Side-chain replacements in a minibinder against AlkB

The target is the bacterial alpha-ketoglutarate-dependent dioxygenase AlkB: MSNQLFPIEGEILPTDGSAVLLPAFLDHITADDLLTELLGSLRWEEPQLMMFGKSVTEPRLSTWHADPGLNYTYSGLERIAQPWTTQLLHVRQLCETVTSHTFNGVLVNLYRNGSDHLGWHSDDEKVNGPEPIIASISLGADRRFDFRHRDTKEVVSTTLSHGSLLVMSGLSQKCWVHRLPKTPRLEQPRINLTFRHLFPQ

The starting design is a minibinder of 83 residues: MTDDEVFEEYLEKFLEFVEFLKEKVGNINVSEEQAEEFFEFFWDNAFDDPGIDRSFESMVEQFFDFYDIEGNSKELLEEFENR

Predicted structure:
């Protein structure tokens, strides 16, 4: 069985895995500073995909930072590891302390406004291991976040707020999908830092 | 094109094709809601799977497999597109 955070308060999933939300993980000053710094300093990418023969722009920006040589493929594209920054290493250490796990990479997503989104998916790529531990930091605008069970179709929803940490573990990626739906009329951005541990093949 | 524009155009096409299937093959035991869910699932996963064929034909083929629909998906889709 995977490790669980203490206290267990904040568990979102009723069964088949764990998703624990710590809504005040970073204080507001730290979260504000980090949001401002990352918005201005990271090298954001906006890939295009061919879908049904049409060119489609992904509805969010992203960048991959990791230990040297740990490249990551998602959305059909291999992302070359950018070096750790001081700010990203600091947040990684905070996440490693609270989870008692190590992380060697972080996928950073920027949702520029409420029209940017991420559809139903799991972080279940083979390189993440069989029961991955995913530490997800949210900065900026509050956004709704949904889980849906693959078999029962039960949906559970939460709000990911500025400075919060969501830790997904156990069977969460095997048994559930999750999404960040659109939020109409929202103009403020959100950055998500999703720390993971890759097992190179 | 925006992802919303392509999504809406092809969701509409897919739902029309599902209605065509019901007329052509008979009861396929798939509701409109189930067809919408399938389309959304395919759409979302197509961004994450590096090996996926992102063609409409491939999506329709997977739909047939998932719901165990009888018939040749490619031939039925071609018939639909030529009507």
């Amino acid at each position: 069985m995977s490790n669980q955070l203490f206290p267990i308060e904040g568990e979102i999933l009723p069964t088949d895995g764990s998703a624990v939300l710590l809504p005040a993980f970073l204080d507001h000053i730290t979260a504000d500073d980090l949001l401002t710094e990352l918005l201005g300093s990271l090298r954001w990418e906006e890939p295009q995909l061919m879908m049904f023969g049409k060119s489609v722009t992904e509805p969010r920006l992203s960048t991959w930072h990791a230990d040297p040589g740990l490249n990551y493929t998602y959305s059909g594209l291999e992302r070359i590891a950018q070096p750790w920054t001081t700010q990203l290493l600091h947040v990684r250490q905070l996440c490693e302390t609270v989870t008692s796990h190590t992380f060697n990479g972080v996928l950073v997503n920027l949702y520029r406004n409420g029209s940017d989104h991420l559809g139903w998916h799991s972080d279940d790529e083979k390189v993440n291991g069989p029961e991955p531990i995913i530490a997800s930091i949210s900065l900026g605008a509050d956004r709704r976040f949904d889980f849906r069970h693959r078999d029962t179709k039960e949906v559970v929803s939460t709000t990911l707020s500025h400075g919060s940490l969501l830790v997904m573990s156990g069977l969460s990626q095997k048994c559930w999908v999750h999404r960040l739906p659109k939020t109409p009329r929202l103009e403020q951005p959100r950055i998500n830092l999703t720390f993971r541990h890759l097992f190179p093949q | 094109m925006t992802d919303d524009e392509v999504f809406e155009e092809y969701l509409e096409k897919f739902l029309e094709f599902v209605e065509f299937l019901k007329e052509k093959v008979g009861n396929i035991n798939v509701s409109e809601e189930q067809a919408e869910e399938f389309f959304e699932f395919f759409w979302d996963n197509a961004f994450d799977d590096p090996g996926i064929d992102r063609s409409f034909e491939s999506m329709v083929e997977q739909f047939f497999d998932f719901y165990d629909i009888e018939g040749n998906s490619k031939e039925l889709l071609e018939e639909f597109e030529n009507r």

Let's begin with the site. On one side, the target offers the nonpolar side chains of Leu49, Met51, Phe52 and Val56, along with Lys54, on two strands and the turn between them. Another part is a loop running from His117 through Trp120 to His121, and Arg60, Tyr74, Ser75 and Val177 add further surface. Every structure and effect we discuss comes from computation, and none has been measured in an experiment. Each step makes one replacement in the best design so far and is compared with that design.

We start with p.Arg54Asp, in a binder loop, and the variant is predicted to bind more weakly. A long, positive side chain becomes short and negative. Neither this variant nor the starting design can be placed reliably on the target, so we have no contacts to explain the result.

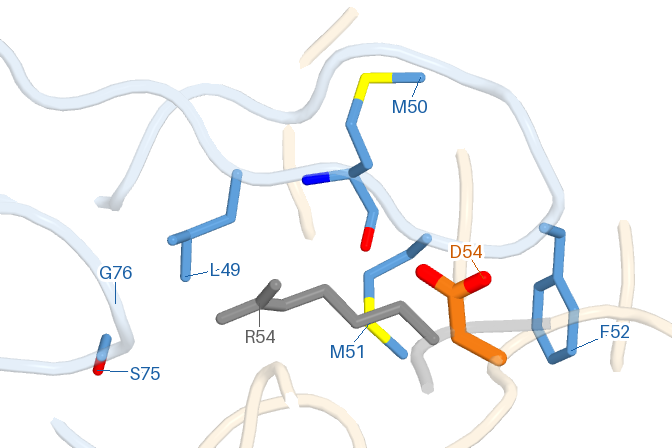
The binder's p.Arg54Asp near target Met51, Phe52 and Ser75, with the old side chain gray, the new one orange and target residues blue. Each close-up shows one of several predicted models, with close polar atoms joined by dashes; the text follows the consensus of the predictions, so the two can differ.

With p.Asp44Val, in the binder's second helix, the modelled interface deteriorates. Valine removes a charge, and its branched shape is generally less suited to a helix. Either could matter, but the binding geometry is uncertain both before and after.

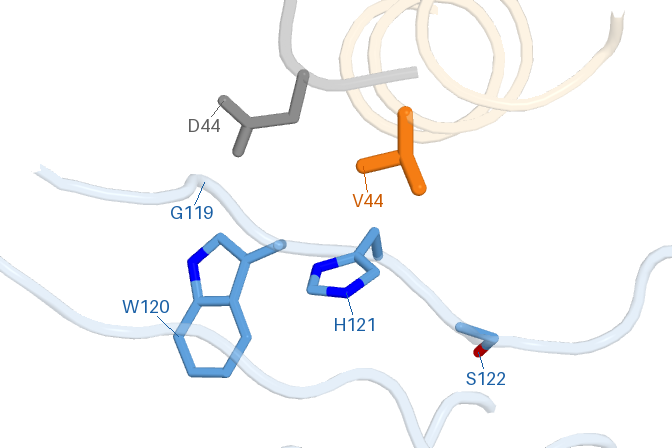
The replacement p.Asp44Val beside target Gly119, Trp120, His121 and Ser122.

Next, p.Pro50Tyr is predicted to destabilize the complex. It exchanges a proline, which restricts the backbone of a binder loop, for a large aromatic residue. Without a dependable placement, we cannot say what the ring meets.

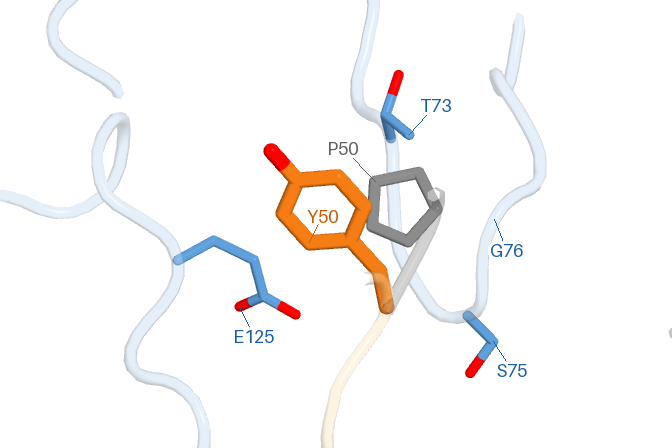
The replacement p.Pro50Tyr with target Thr73, Ser75, Gly76 and Glu125.

At the same position, p.Pro50Leu also gives weaker predicted binding, and the placement stays unresolved. Since an aromatic and an aliphatic residue both fall short, proline's restraint on the loop may be what counts.

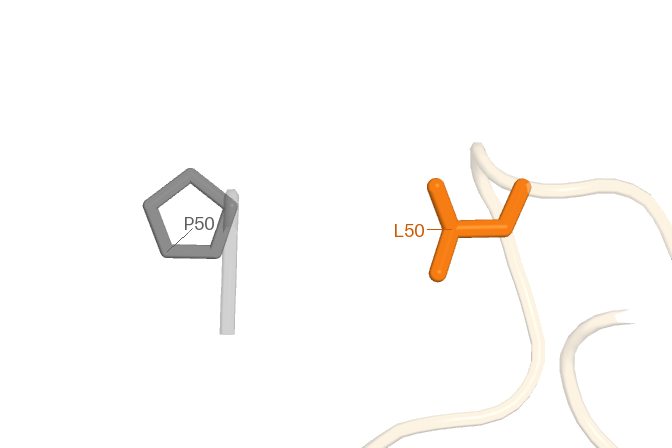
The replacement p.Pro50Leu, with the old binder laid onto the new pose and no target residue close enough to draw.

Moving to the binder's first helix, we try p.Glu9Gln, and the modelled interface deteriorates. Glutamine keeps roughly the shape of glutamate without the charge, which suggests that the charge is useful, though there are no trustworthy contacts to compare. The starting sequence remains the best design so far.

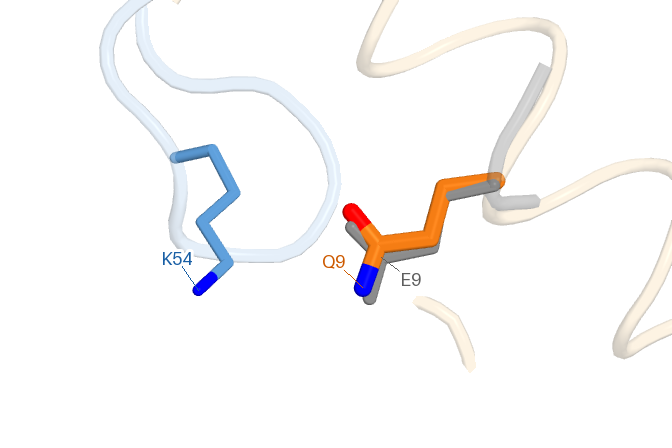
The replacement p.Glu9Gln next to target Lys54.

One residue along, p.Tyr10Phe is predicted to stabilize the complex. The binder now takes up a well-defined position, with its Phe10 against target Phe52 and Lys54. Only a hydroxyl group has gone. A reasonable inference is that this group is awkward to accommodate between an aromatic ring and the hydrocarbon stem of a lysine, where a plain phenyl ring fits. We carry Phe10 forward.

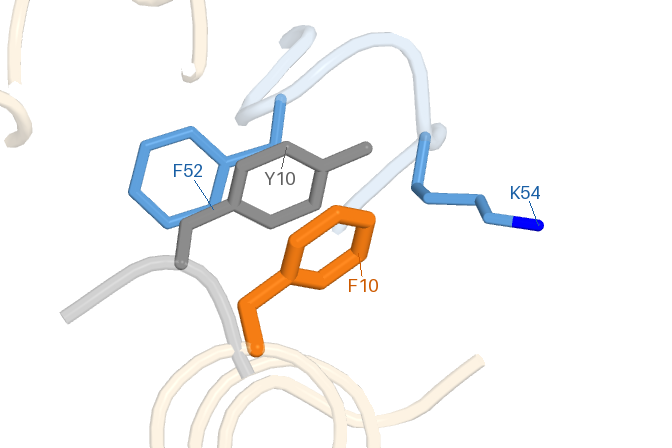
The replacement p.Tyr10Phe with target Phe52 and Lys54.

On that background, p.Phe47Asn in the second helix is predicted to bind more weakly. The binder's Phe47 lies against target Leu49, Met51, Val56 and Glu58, a mostly nonpolar patch. With asparagine, the complex is no longer modelled with confidence, plausibly because a small polar amide cannot cover that surface.

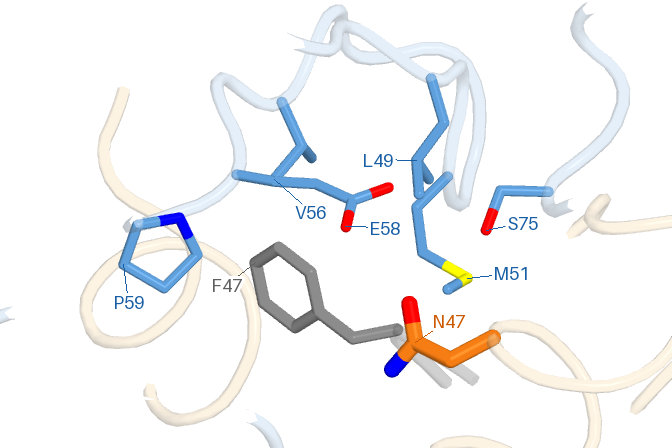
The replacement p.Phe47Asn among target Leu49, Met51, Val56 and Glu58.

When we make p.Ala46Gly, the modelled interface deteriorates. The methyl group of binder Ala46 touches target Met51, and without it the binder's position becomes uncertain. Glycine also makes a helix more flexible, so this step cannot separate lost packing from a less stable helix.

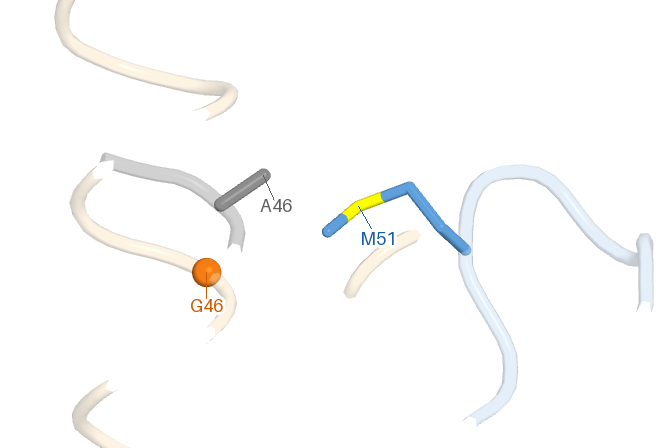
The replacement p.Ala46Gly beside target Met51.

Returning to binder position 47, p.Phe47Val is predicted to destabilize the complex, and it yields no reliable arrangement. Valine is nonpolar, so hydrophobic character alone seems insufficient. It is probably too short to span the target surface from Leu49 to Glu58 as the ring does.

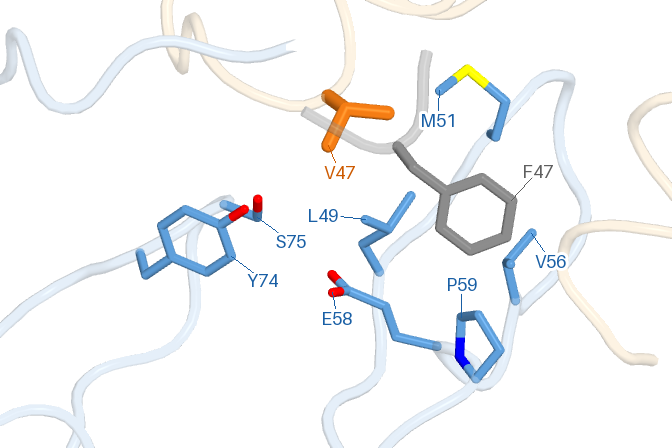
The replacement p.Phe47Val with target Leu49, Met51, Val56, Glu58 and their neighbours.

With p.Asp44Met, the design is predicted to bind more weakly. In the best design so far, binder Asp44 rests against target Gly119, whereas the methionine variant has no settled position. A glycine leaves the polar backbone accessible, and that may suit a short carboxylate better than a long nonpolar chain.

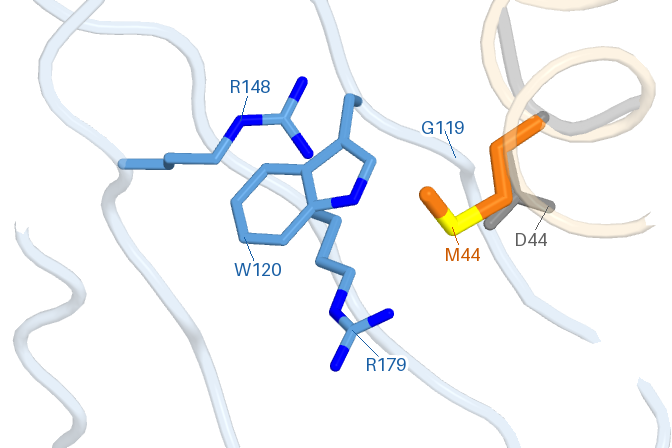
The replacement p.Asp44Met, with the variant laid onto the earlier design's pose, near target Gly119, Trp120, Arg148 and Arg179.

Now consider p.Phe47Leu: the modelled interface deteriorates. Leucine comes closer to phenylalanine in bulk, yet the ring's contacts with target Leu49, Met51, Val56 and Glu58 again give way to an uncertain placement. Taken together, asparagine, valine and leucine suggest that this patch prefers a broad, flat aromatic surface.

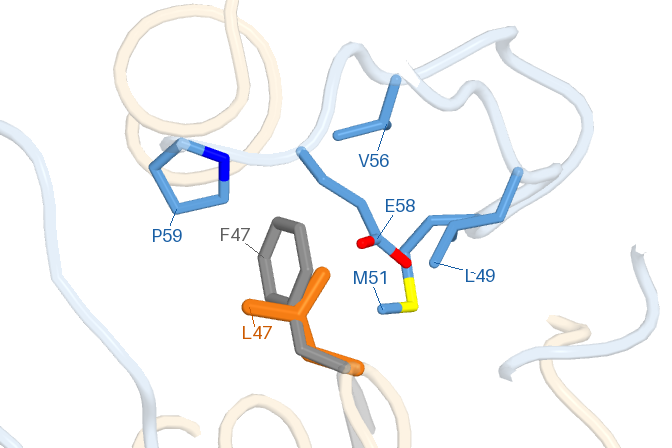
The replacement p.Phe47Leu among target Leu49, Met51, Val56, Glu58 and Pro59.

The same exchange in the first helix, p.Phe10Leu, is predicted to destabilize the complex. The ring that meets target Phe52 and Lys54 is removed, and the binding geometry becomes doubtful. With both tyrosine and leucine behind phenylalanine, binder position 10 appears to favor an aromatic ring with no polar tip.

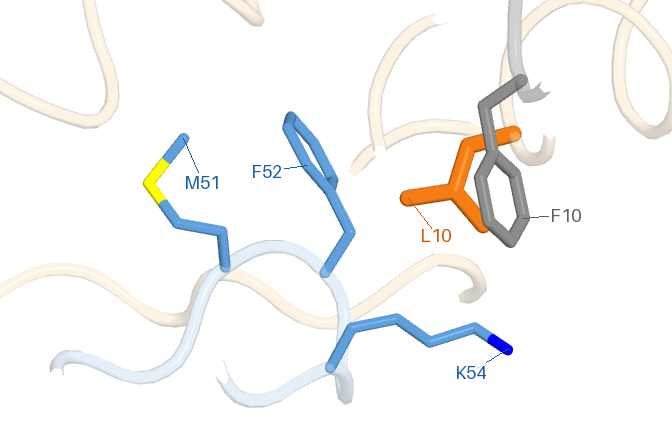
The replacement p.Phe10Leu with target Met51, Phe52 and Lys54.

Back in the second helix, we make p.Asn45Met, and the modelled interface improves greatly. Asparagine only grazes target Trp120, while methionine settles against both Trp120 and Val177. A longer, flexible, nonpolar side chain is well suited to an indole ring and a valine, and probably covers surface that the amide leaves open.

Hydrogen bonds also appear elsewhere, between the backbones of binder Met1 and target Ser55, and from binder Arg54 to the backbone of target Ser75, although Arg54 loses contact with target Met50. Some of the gain may therefore come from an adjustment in how the whole binder sits. We keep Met45 alongside Phe10.

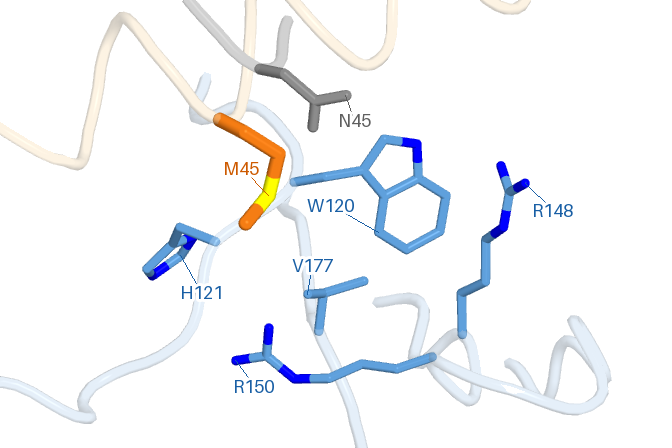
The replacement p.Asn45Met with target Trp120, His121, Arg148 and Val177.

In the binder loop after that helix, p.Asp49Asn leads to weaker predicted binding. Neither aspartate nor asparagine makes a consistent contact with the target, so the contacts do not explain this result.

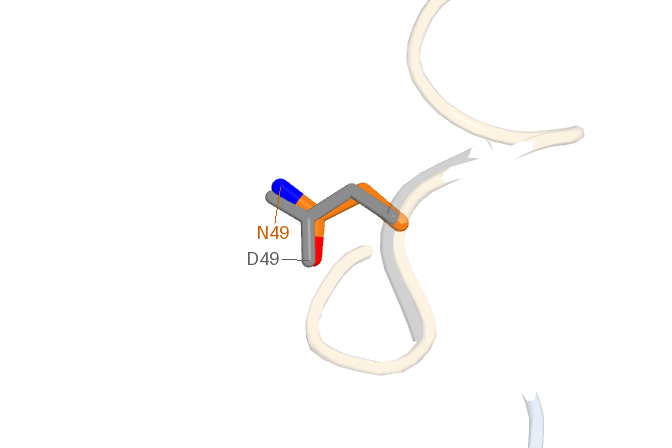
The replacement p.Asp49Asn, with no target residue close enough to draw.

With p.Trp43Phe, the modelled interface is essentially unchanged in quality. Either ring, projecting from the second helix, lies against target Met51 and Phe52. Elsewhere, binder Met1 and Phe41 gain contacts with target Lys54 and Val177 respectively, while binder Met59 loses its contact with target Phe52. The smaller ring seems able to do the same job, but it brings no clear advantage, and Trp43 stays.

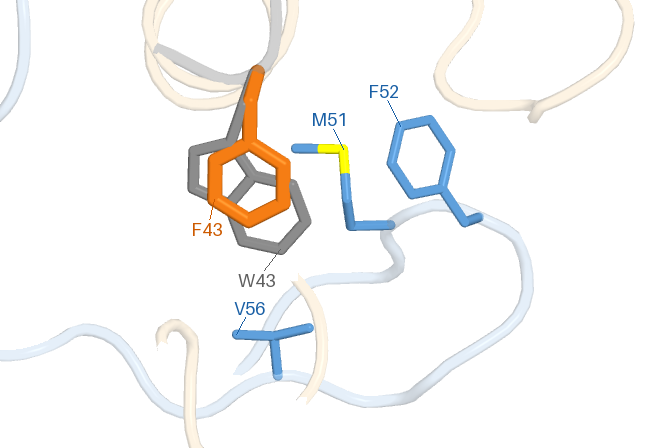
The replacement p.Trp43Phe beside target Met51, Phe52 and Val56.

Our next replacement, p.Arg54Leu, is predicted to destabilize the complex severely. Leucine preserves the contact with target Met51 and the main-chain hydrogen bond with target Phe52, but cannot make arginine's hydrogen bond to the backbone of target Ser75. The effects also spread. Binder Met1 loses its backbone bonds to target Ser55 and Thr57, binder Met45 leaves target Trp120, and binder Asp48 comes close to the like charge of target Asp124. Since aspartate also does worse at position 54, arginine's reach and positive charge may help to seat the whole binder.

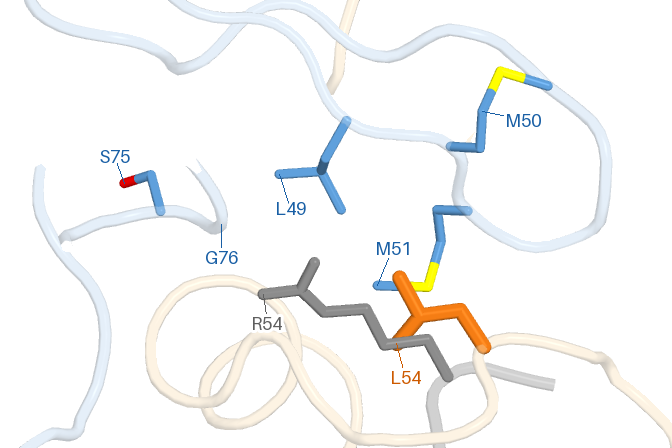
The replacement p.Arg54Leu with target Leu49, Met50, Met51, Ser75 and Gly76.

The design carrying p.Asp44Trp is predicted to bind far more weakly. Binder Asp44 by now touches target Gly119 and Trp120 and forms a hydrogen bond to the Trp120 backbone. Tryptophan gives up that bond and lies against target Pro59, His117, Leu118 and Gly119. New contacts do appear: binder Glu37 forms a salt bridge with target Lys153, and binder Glu40 and Phe41 meet target Trp120 and Val177 respectively. However, binder Met1 loses its backbone bonds to target Ser55 and Thr57, and binder Asp3 loses its hydrogen bond to target His117.

Valine, methionine and tryptophan have all fared worse than aspartate here. The likely lesson is that nonpolar packing does not make up for a compact polar group matched to the target's backbone.

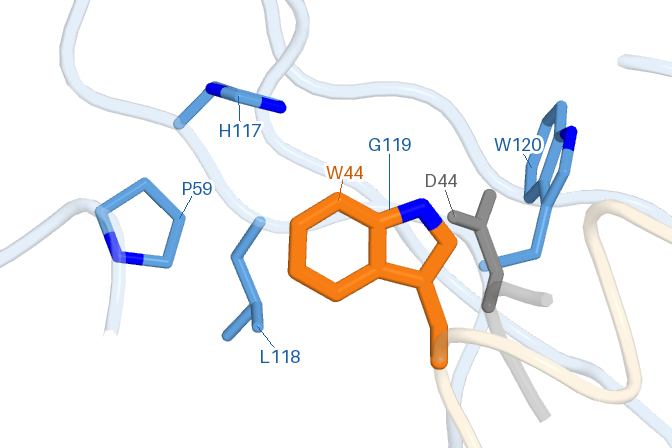
The replacement p.Asp44Trp near target Pro59 and the loop from His117 to Trp120.

At the end of the second helix, p.Asp48Glu gives a design that is predicted to bind more tightly. Aspartate touches target His121 but sits near the negative charge of target Glu125. Glutamate keeps the His121 contact and is no longer close to that like charge. On the target, it also forms a salt bridge with Arg60, makes hydrogen bonds to Tyr74 and the backbone of Gly119, and leans against Leu118. One extra methylene apparently carries the same charge into much more suitable surroundings. Binder Arg54 loses its hydrogen bond to target Ser75 in the process, so that bond alone is unlikely to explain the value of arginine. We keep Glu48.

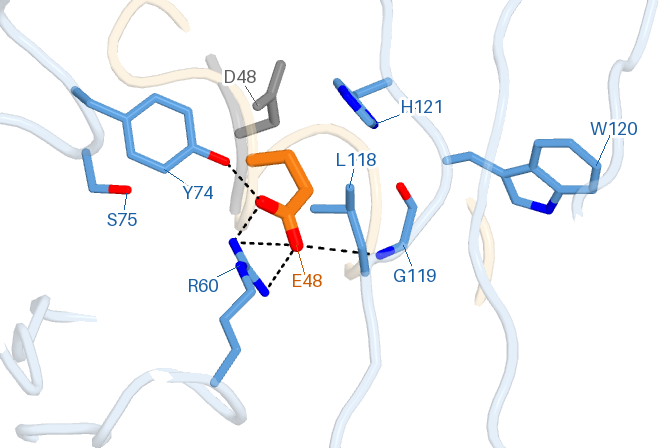
The replacement p.Asp48Glu with target Arg60, Tyr74, Leu118, Gly119 and His121.

The best design overall is thus p.Tyr10Phe + p.Asn45Met + p.Asp48Glu, which has a confidently modelled interface and is predicted to bind far more tightly than the start. Here is its sequence: MTDDEVFEEFLEKFLEFVEFLKEKVGNINVSEEQAEEFFEFFWDMAFEDPGIDRSFESMVEQFFDFYDIEGNSKELLEEFENR

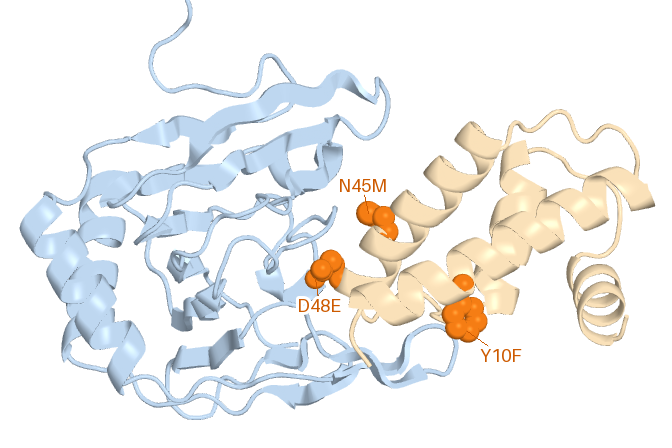
The whole final complex, with the target pale blue, the binder pale orange and the side chains of p.Tyr10Phe + p.Asn45Met + p.Asp48Glu as orange spheres.

So what does this target want from a binder? Over its nonpolar strands and turn, the predictions favor aromatic rings: binder Phe10 against target Phe52 and Lys54, binder Phe47 against target Leu49 and Val56, and either tryptophan or phenylalanine at binder position 43. Binder Ala46 adds a small contact with target Met51, and the binder's Phe39, Phe42, Phe56 and Met59, which we have not varied, gather around target Phe52.

Around the target's Trp120 loop, the predictions favor a long nonpolar side chain such as methionine at binder position 45, a compact aspartate at 44 to bond with the target backbone, and a glutamate at 48 that reaches target Arg60 and Tyr74. They also favor keeping the binder's Arg54 and Pro50, and its Glu9, which forms a salt bridge with target Lys54 in the final model.

They argue against smaller, nonaromatic residues at binder positions 10 and 47, a hydroxyl on the ring at 10, glycine at 46, nonpolar residues at 44, leucine or aspartate at 54, and amides in place of the acids at 9 and 49. In these models, added hydrophobic bulk helps where it meets nonpolar side chains, and costs where it displaces a well-placed polar group.